# Substitutions in a minibinder against a Rhodospirillaceae phosphohydrolase

The target is a phosphohydrolase from Rhodospirillaceae.

Target sequence: MNDYAPPPRPLIGVGAMVWKDGRFLLIRRGHAPRQGSWTLPGGRQELGESVEQAAVREILEETGVAIRVTDLLAVVDLIDGADAEPRFHYTVIDVEAEWLSGEAVAGDDADAVAWADPRHLDDYRLSRAMQRVVALGVEKRRNPRRSGALLSLDALAET

Starting binder: MSAYDYIDRLPGVSEEVKEYIREMVEALKDDPEKLQNLEDGLEYMAENGEPTDESVPEFFVKLFY

In silico complex, binder last:
Amino acid sequence: MNDYAPPPRPLIGVGAMVWKDGRFLLIRRGHAPRQGSWTLPGGRQELGESVEQAAVREILEETGVAIRVTDLLAVVDLIDGADAEPRFHYTVIDVEAEWLSGEAVAGDDADAVAWADPRHLDDYRLSRAMQRVVALGVEKRRNPRRSGALLSLDALAET
Amino acid sequence: MSAYDYIDRLPGVSEEVKEYIREMVEALKDDPEKLQNLEDGLEYMAENGEPTDESVPEFFVKLFY
Repeated sequence: MNDYAPPPRPLIGVGAMVWKDGRFLLIRRGHAPRQGSWTLPGGRQELGESVEQAAVREILEETGVAIRVTDLLAVVDLIDGADAEPRFHYTVIDVEAEWLSGEAVAGDDADAVAWADPRHLDDYRLSRAMQRVVALGVEKRRNPRRSGALLSLDALAET
Repeated sequence: MSAYDYIDRLPGVSEEVKEYIREMVEALKDDPEKLQNLEDGLEYMAENGEPTDESVPEFFVKLFY
């Protein structure tokens, strides 16, 4: 008998756009897939955690930084085969946060950290989906009354 | 070595999940950059990891996001 069963529900990831002194935190992937690309720090939400708790835990684990979550930035659907029975369904909840303390140092999964200048983002070859989320975060920072966004992406179709 | 060769070398991953990964390779055949990223990730997982069926979804999040 095959032991695999599709997840009975979406899996949840949590990421954070962490601001310090007008710059925000990125990590560079230390391993494949996409080794050397930059992204927001984050990871899986664990059973029993709120979104805020997951963000705080993941950022601390990946970068050593303590944060205060301030708002929702985006909810991103990553789905394949959504027409009938998706085999991959991940929801990523990205939050906005402020740096509280700690020197950012790359954790086990990253080989670099950076406090990125929002005016020079071309230096950080972000995925297309991540570029969209980061752009929303930069705009929300400039206009704090702007609400977070919903993004729905077919993971296979994004180019 | 091809993506298919690395898929065959994921001993902790069931045949059902391996077949899903093969379908993803076919879906990306016309996108060389994403296919290369997928292949690199499969190589890393086969050579450095102890992948299970439960670790595969997080791999794809890293691939696409």

Every structure and binding outcome here is predicted, and none is measured.

## Step 1: N37M and F60A

Q: Binder N37 rests against target R34, and binder F60 against target F88. What follows from N37M and F60A?

A: Predicted binding is greatly reduced, and the starting design remains the template. The variant cannot be placed reliably on the target. Losing an aromatic contact may matter, but neither substitution is tested alone.

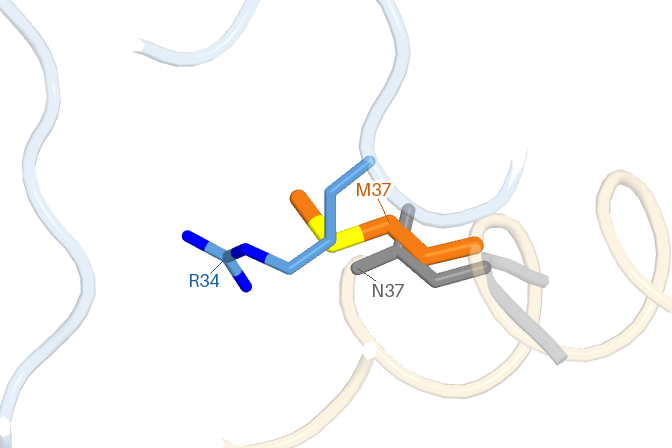
N37M beside target R34, with the old side chain gray, the new one orange and the target's residues blue. In every panel, a dashed line is a polar contact in that particular model; the text follows the consensus of the predictions, so the two can differ.

## Step 2: Y20R and L63W

Q: Binder Y20 hydrogen-bonds to target D80 and touches R87, while binder L63 meets target P33. How do Y20R and L63W fare?

A: They sharply reduce predicted binding. The tryptophan reaches more of the target, but the D80 bond disappears, as does binder E23's salt bridge to target R87. An arginine beside R87 may be electrostatically unfavorable.

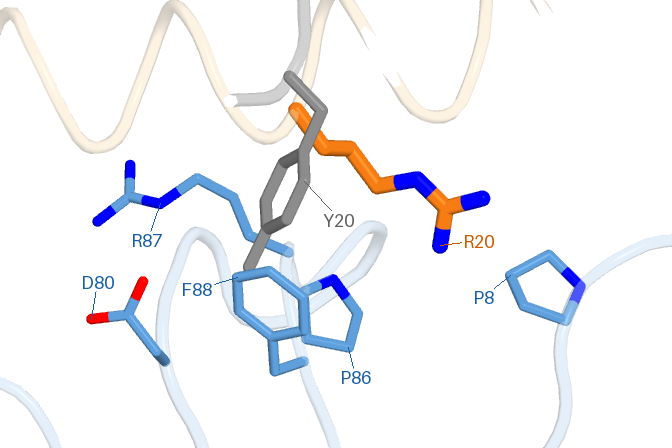
Y20R with target D80, R87 and F88.

## Step 3: P57M and V61F

Q: In the binder's fourth helix, P57 and V61 both touch target F88 and Y90, and P57 also meets L11. What do P57M and V61F do?

A: Predicted binding is improved, and this becomes the template. M57 retains target L11 and F88, while F61 extends to target L78 and V92. The larger ring probably fills this hydrophobic patch better than valine.

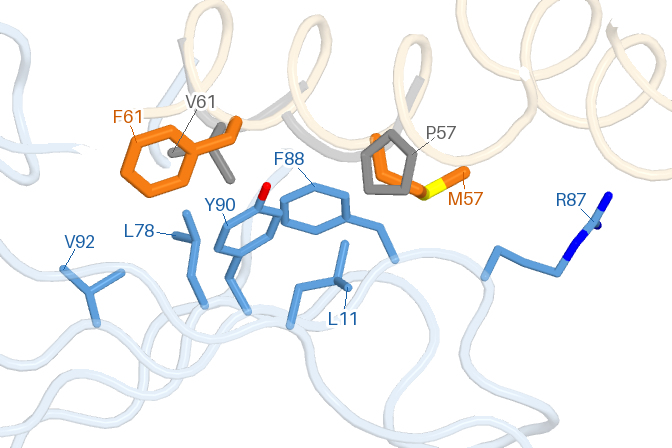
V61F and P57M among target L11, L78, F88, Y90 and V92.

## Step 4: M24L and M57Q

Q: Binder M24 lies against target L156, and binder M57 against target L11 and F88. What happens with M24L and M57Q?

A: Predicted binding is essentially unchanged, so the template stays. L24 only grazes the target, and Q57 keeps target L11. Methionine seems dispensable at both positions, hinting that F61 drives the previous gain.

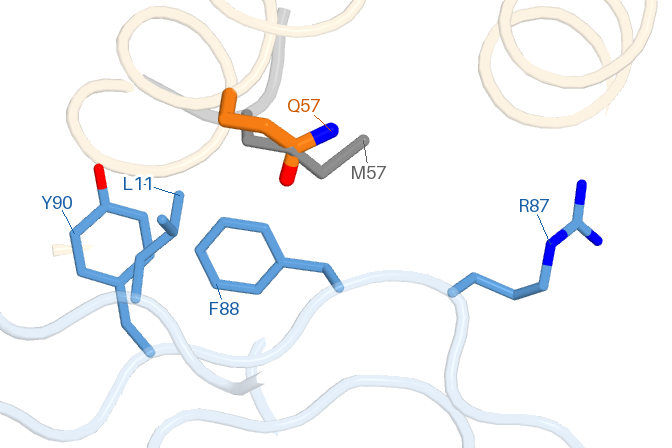
M57Q near target L11, F88 and Y90.

## Step 5: E16A, E33Q and Y44Q

Q: Binder E16's backbone hydrogen-bonds to target R87, binder E33 brushes target R125, and binder Y44 touches target H31. What comes of E16A, E33Q and Y44Q?

A: The result is reduced predicted binding. A16 loses the backbone bond, and Q33 finds no lasting partner. Q44 trades target H31 for a hydrogen bond to the target's A32 backbone, perhaps a poor replacement for ring contact.

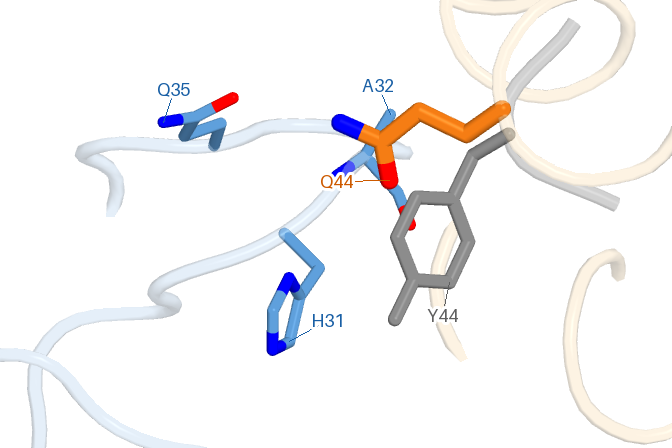
Y44Q beside target H31 and A32.

## Step 6: K34L, M57H and F61H

Q: Binder K34 hydrogen-bonds to the backbone of target T159, while binder M57 and F61 cover the target's hydrophobic patch. How do K34L, M57H and F61H perform?

A: Predicted binding is strongly reduced. L34 touches target T159 without the bond, both histidines lose target F88, and H61 also loses L78. Histidine is probably too polar for the surface that F61 covers.

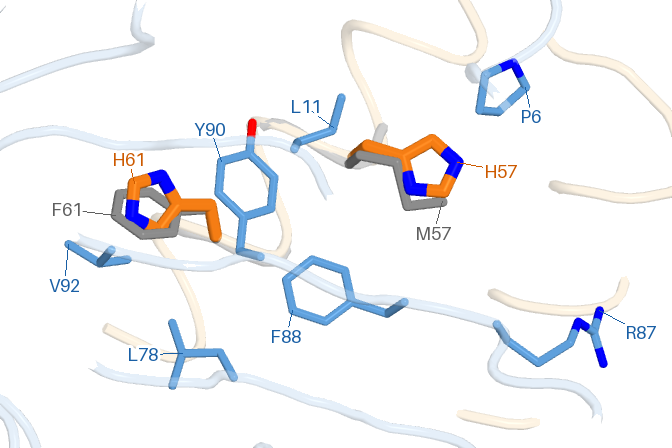
F61H and M57H with target L11, L78, F88, Y90 and V92.

## Step 7: Y20F and K34S

Q: The template's Y20 and K34 hydrogen-bond to target D80 and T159, respectively. What is the effect of Y20F and K34S?

A: Together they reduce predicted binding. S34 still bonds to target T159, and F20 still touches target R87 and F88, but without a hydroxyl it cannot bond to D80. That loss is a plausible cause.

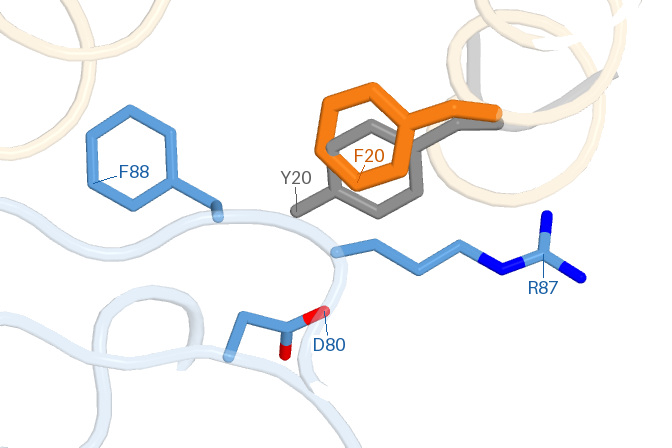
Y20F beside target D80, R87 and F88.

## Step 8: E54P, F59L and Y65L

Q: Binder E54 pairs with target R44, and binder F59 touches target P33. The binder's terminal Y65 nestles among target L78, V92, A129 and M130, hydrogen-bonding to D94 and, through its backbone, S127. What follows E54P, F59L and Y65L?

A: Predicted binding is severely reduced, and no dependable binding arrangement emerges. Proline may disturb the helix, and leucine cannot reproduce tyrosine's bond to target D94.

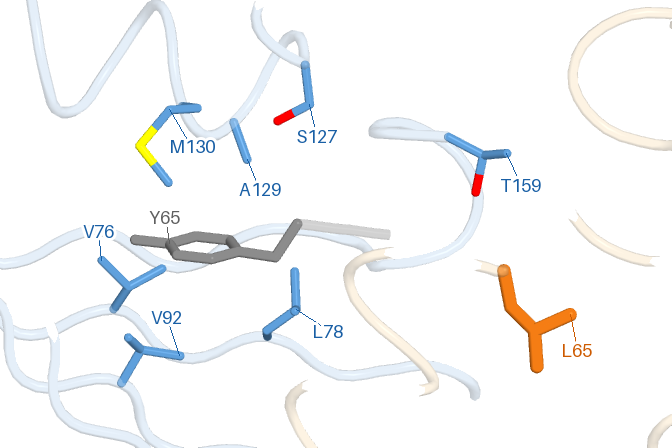
Y65L, laid onto the earlier design's pose, among target L78, V92, S127, A129 and M130.

## Step 9: E23K, Y44N and F61V

Q: Binder E23 pairs with target R87, binder Y44 meets target H31, and binder F61 spans target L78, F88, Y90 and V92. What do E23K, Y44N and F61V bring?

A: They bring a large reduction in predicted binding. K23 and N44 hardly reach the target, and V61 retains only target Y90. Charge reversal and lost hydrophobic coverage may both contribute.

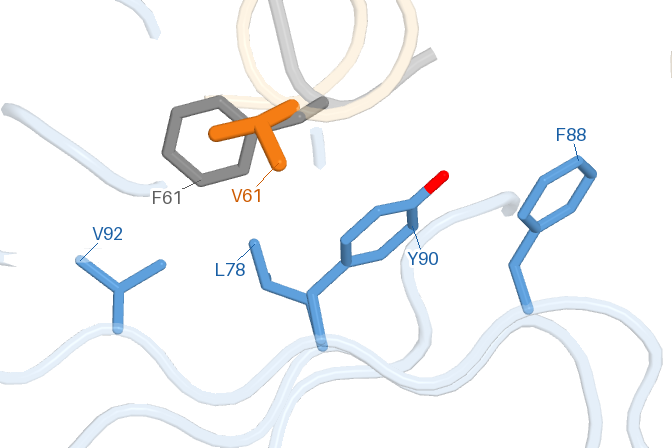
F61V with target L78, F88, Y90 and V92.

## Step 10: K34L, E54F and F59M

Q: Binder K34 bonds to target T159, binder E54 pairs with target R44, and binder F59 touches target P33. How do K34L, E54F and F59M fare?

A: This combination improves predicted binding and becomes the template. L34 and M59 keep the same neighbors, while F54 lies against target L11 and R44. Added nonpolar contact may offset the lost hydrogen bond and salt bridge. K34L also appears in step 6, which points to the histidines as the trouble there.

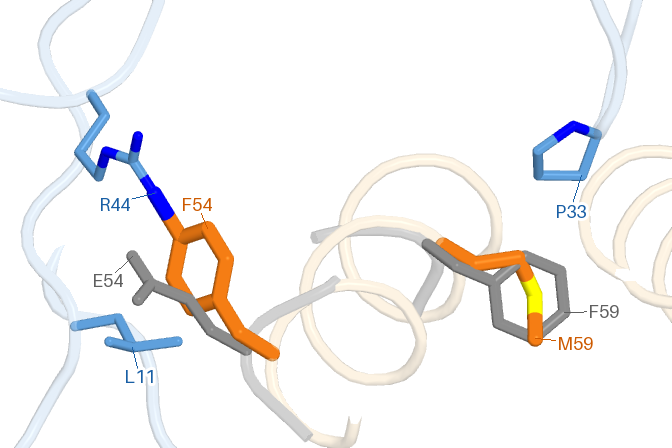
E54F and F59M with target L11, P33 and R44.

## Step 11: A27R and F54D

Q: Binder A27 skims target L156, and binder F54 contacts target L11 and R44. What happens with A27R and F54D?

A: Predicted binding is improved, and both substitutions enter the template. R27 forms a salt bridge with target D80, and D54 forms one with target R44. Charge matching likely helps, though the shares of the two substitutions cannot be separated.

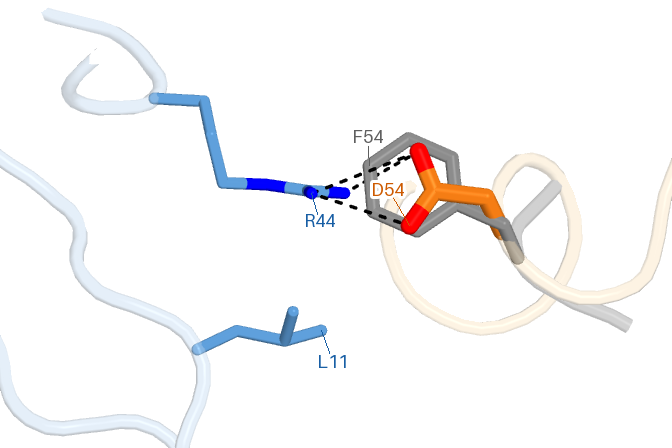
F54D beside target L11 and R44.

## Step 12: R27Y, E58L and Y65R

Q: Binder R27 pairs with target D80, binder E58 with target R44, and binder Y65 bonds to target D94. What results from R27Y, E58L and Y65R?

A: Predicted binding is reduced. Y27 and L58 cannot keep their predecessors' salt bridges. R65 gains one with target D94 but gives up L78, V92 and A129, so the new pairing apparently cannot cover the combined losses.

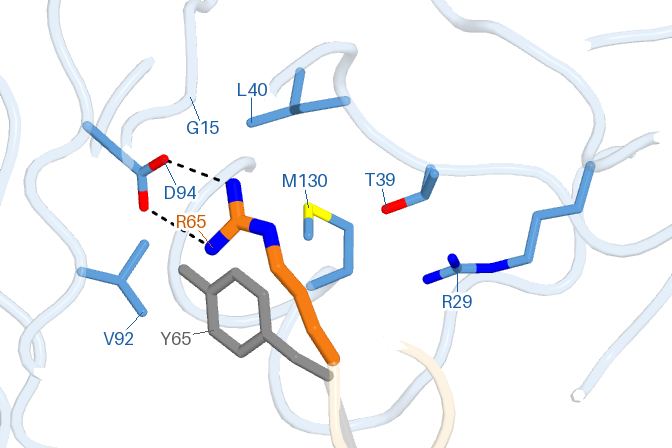
Y65R near target V92, D94 and M130.

## Step 13: R27I and E58L

Q: With binder Y65 left intact, what do R27I and E58L do, replacing the partners of target D80 and R44?

A: These substitutions reduce predicted binding. I27 settles against target L156, and L58 only brushes target Y90. Such nonpolar contacts seem unable to replace the salt bridges.

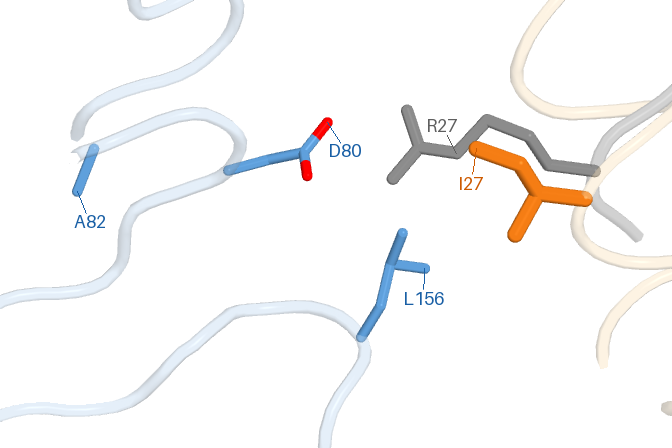
R27I with target D80, A82 and L156.

## Step 14: R27K and L34N

Q: Binder R27 pairs with target D80, and binder L34 touches target T159. How do R27K and L34N compare?

A: Predicted binding stays about level, and the template is retained. K27 preserves the salt bridge, and N34 still meets target T159. Positive charge seems to be what counts at binder position 27.

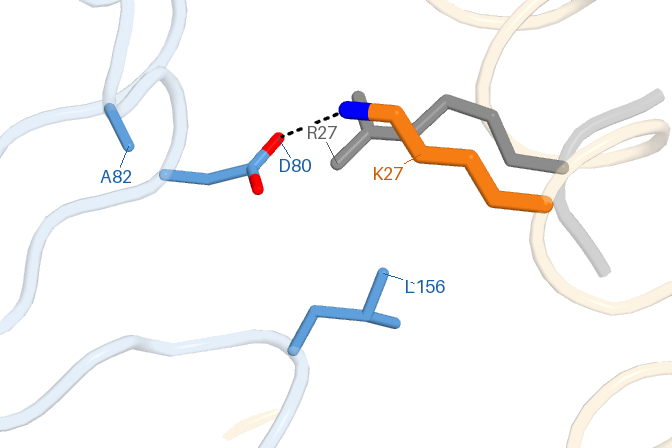
R27K with target D80, A82 and L156.

## Step 15: L34I and D54E

Q: Binder L34 sits against target T159, and binder D54 pairs with target R44. What comes of L34I and D54E?

A: Predicted binding is practically unchanged, leaving the template in place. Both interactions persist, suggesting that either acid can reach the target's flexible arginine.

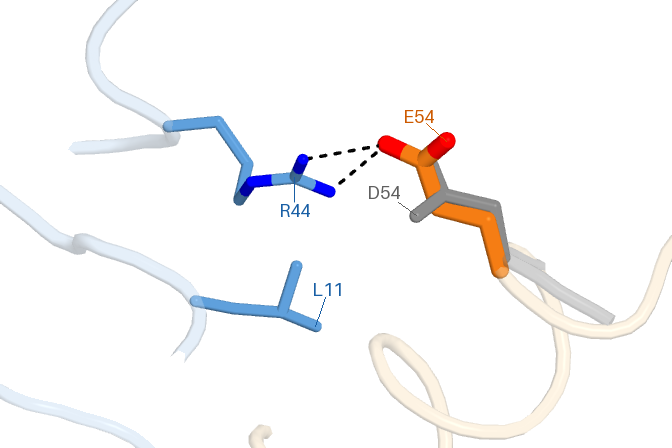
D54E beside target L11 and R44.

## Step 16: L28Y and E58R

Q: Binder L28 touches target L156, and binder E58 pairs with target R44. What is the effect of L28Y and E58R?

A: The outcome is reduced predicted binding. Y28 loses target L156, and R58 puts a positive charge close to target R44, probably turning attraction into repulsion.

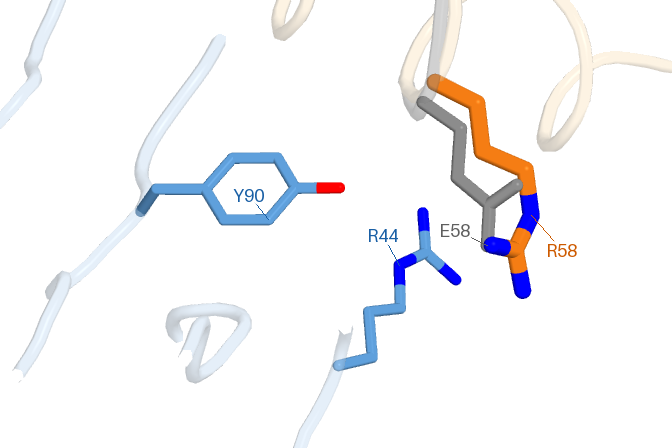
E58R near target R44 and Y90.

## Step 17: Y20D, D40L and F60Y

Q: Binder Y20 bonds to target D80 and touches R87 and F88. Binder D40 grazes target A32, and binder F60 meets target F88. How do Y20D, D40L and F60Y perform?

A: Predicted binding is greatly reduced. Y60 picks up a hydrogen bond to target D80, and L40 remains peripheral, but D20 has only faint contact with target R87. A bond to D80 from elsewhere apparently cannot replace all that Y20 provides.

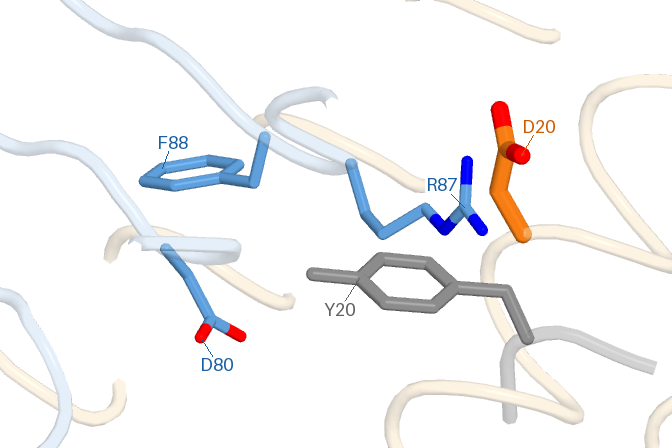
Y20D with target D80, R87 and F88.

## Step 18: E58P and Y65M

Q: Binder E58 pairs with target R44, and binder Y65 combines hydrophobic contacts with a bond to target D94. What follows E58P and Y65M?

A: They reduce predicted binding. Both binder positions 54 and 58 lose their salt bridges to target R44, possibly because proline distorts the helix. M65 keeps target L78, A129 and S127 but loses V92, M130 and D94.

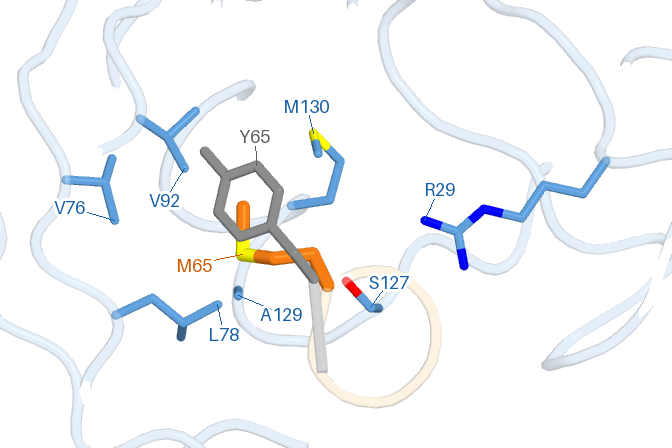
Y65M among target L78, V92, S127, A129 and M130.

## The best design

The template from step 11 is the best overall, with a confidently modelled interface and greatly improved predicted binding over the start. Its net substitutions are A27R, K34L, E54D, P57M, F59M and V61F.

Final binder: MSAYDYIDRLPGVSEEVKEYIREMVERLKDDPELLQNLEDGLEYMAENGEPTDDSVMEMFFKLFY

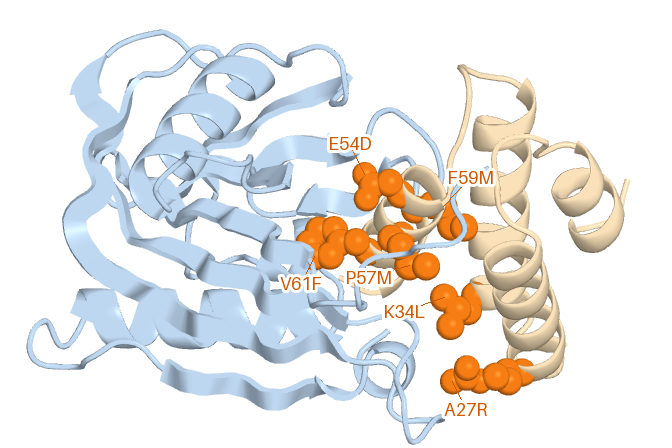
The final complex, with the target pale blue, the binder pale orange and side chains that differ from the start as orange spheres.

## What the predictions favor

Every step combines substitutions, so these preferences are inferences. The predictions favor an aromatic core in the binder: F61 over target L78, F88, Y90 and V92, F60 against target F88, and tyrosines at 20 and 65, whose hydroxyls can reach target D80 and D94. Binder Y44 beside target H31 and L28 beside target L156 also seem worth keeping.

Around that core they favor matched charges: arginine or lysine at binder position 27 for target D80, glutamate at 23 for target R87, and acids at 54 and 58 for target R44. Binder positions 24, 34, 57 and 59 allow some variation.

The predictions disfavor small or polar replacements for the binder's core rings, positive charges facing target R44 or R87, and new prolines at binder positions 54 and 58.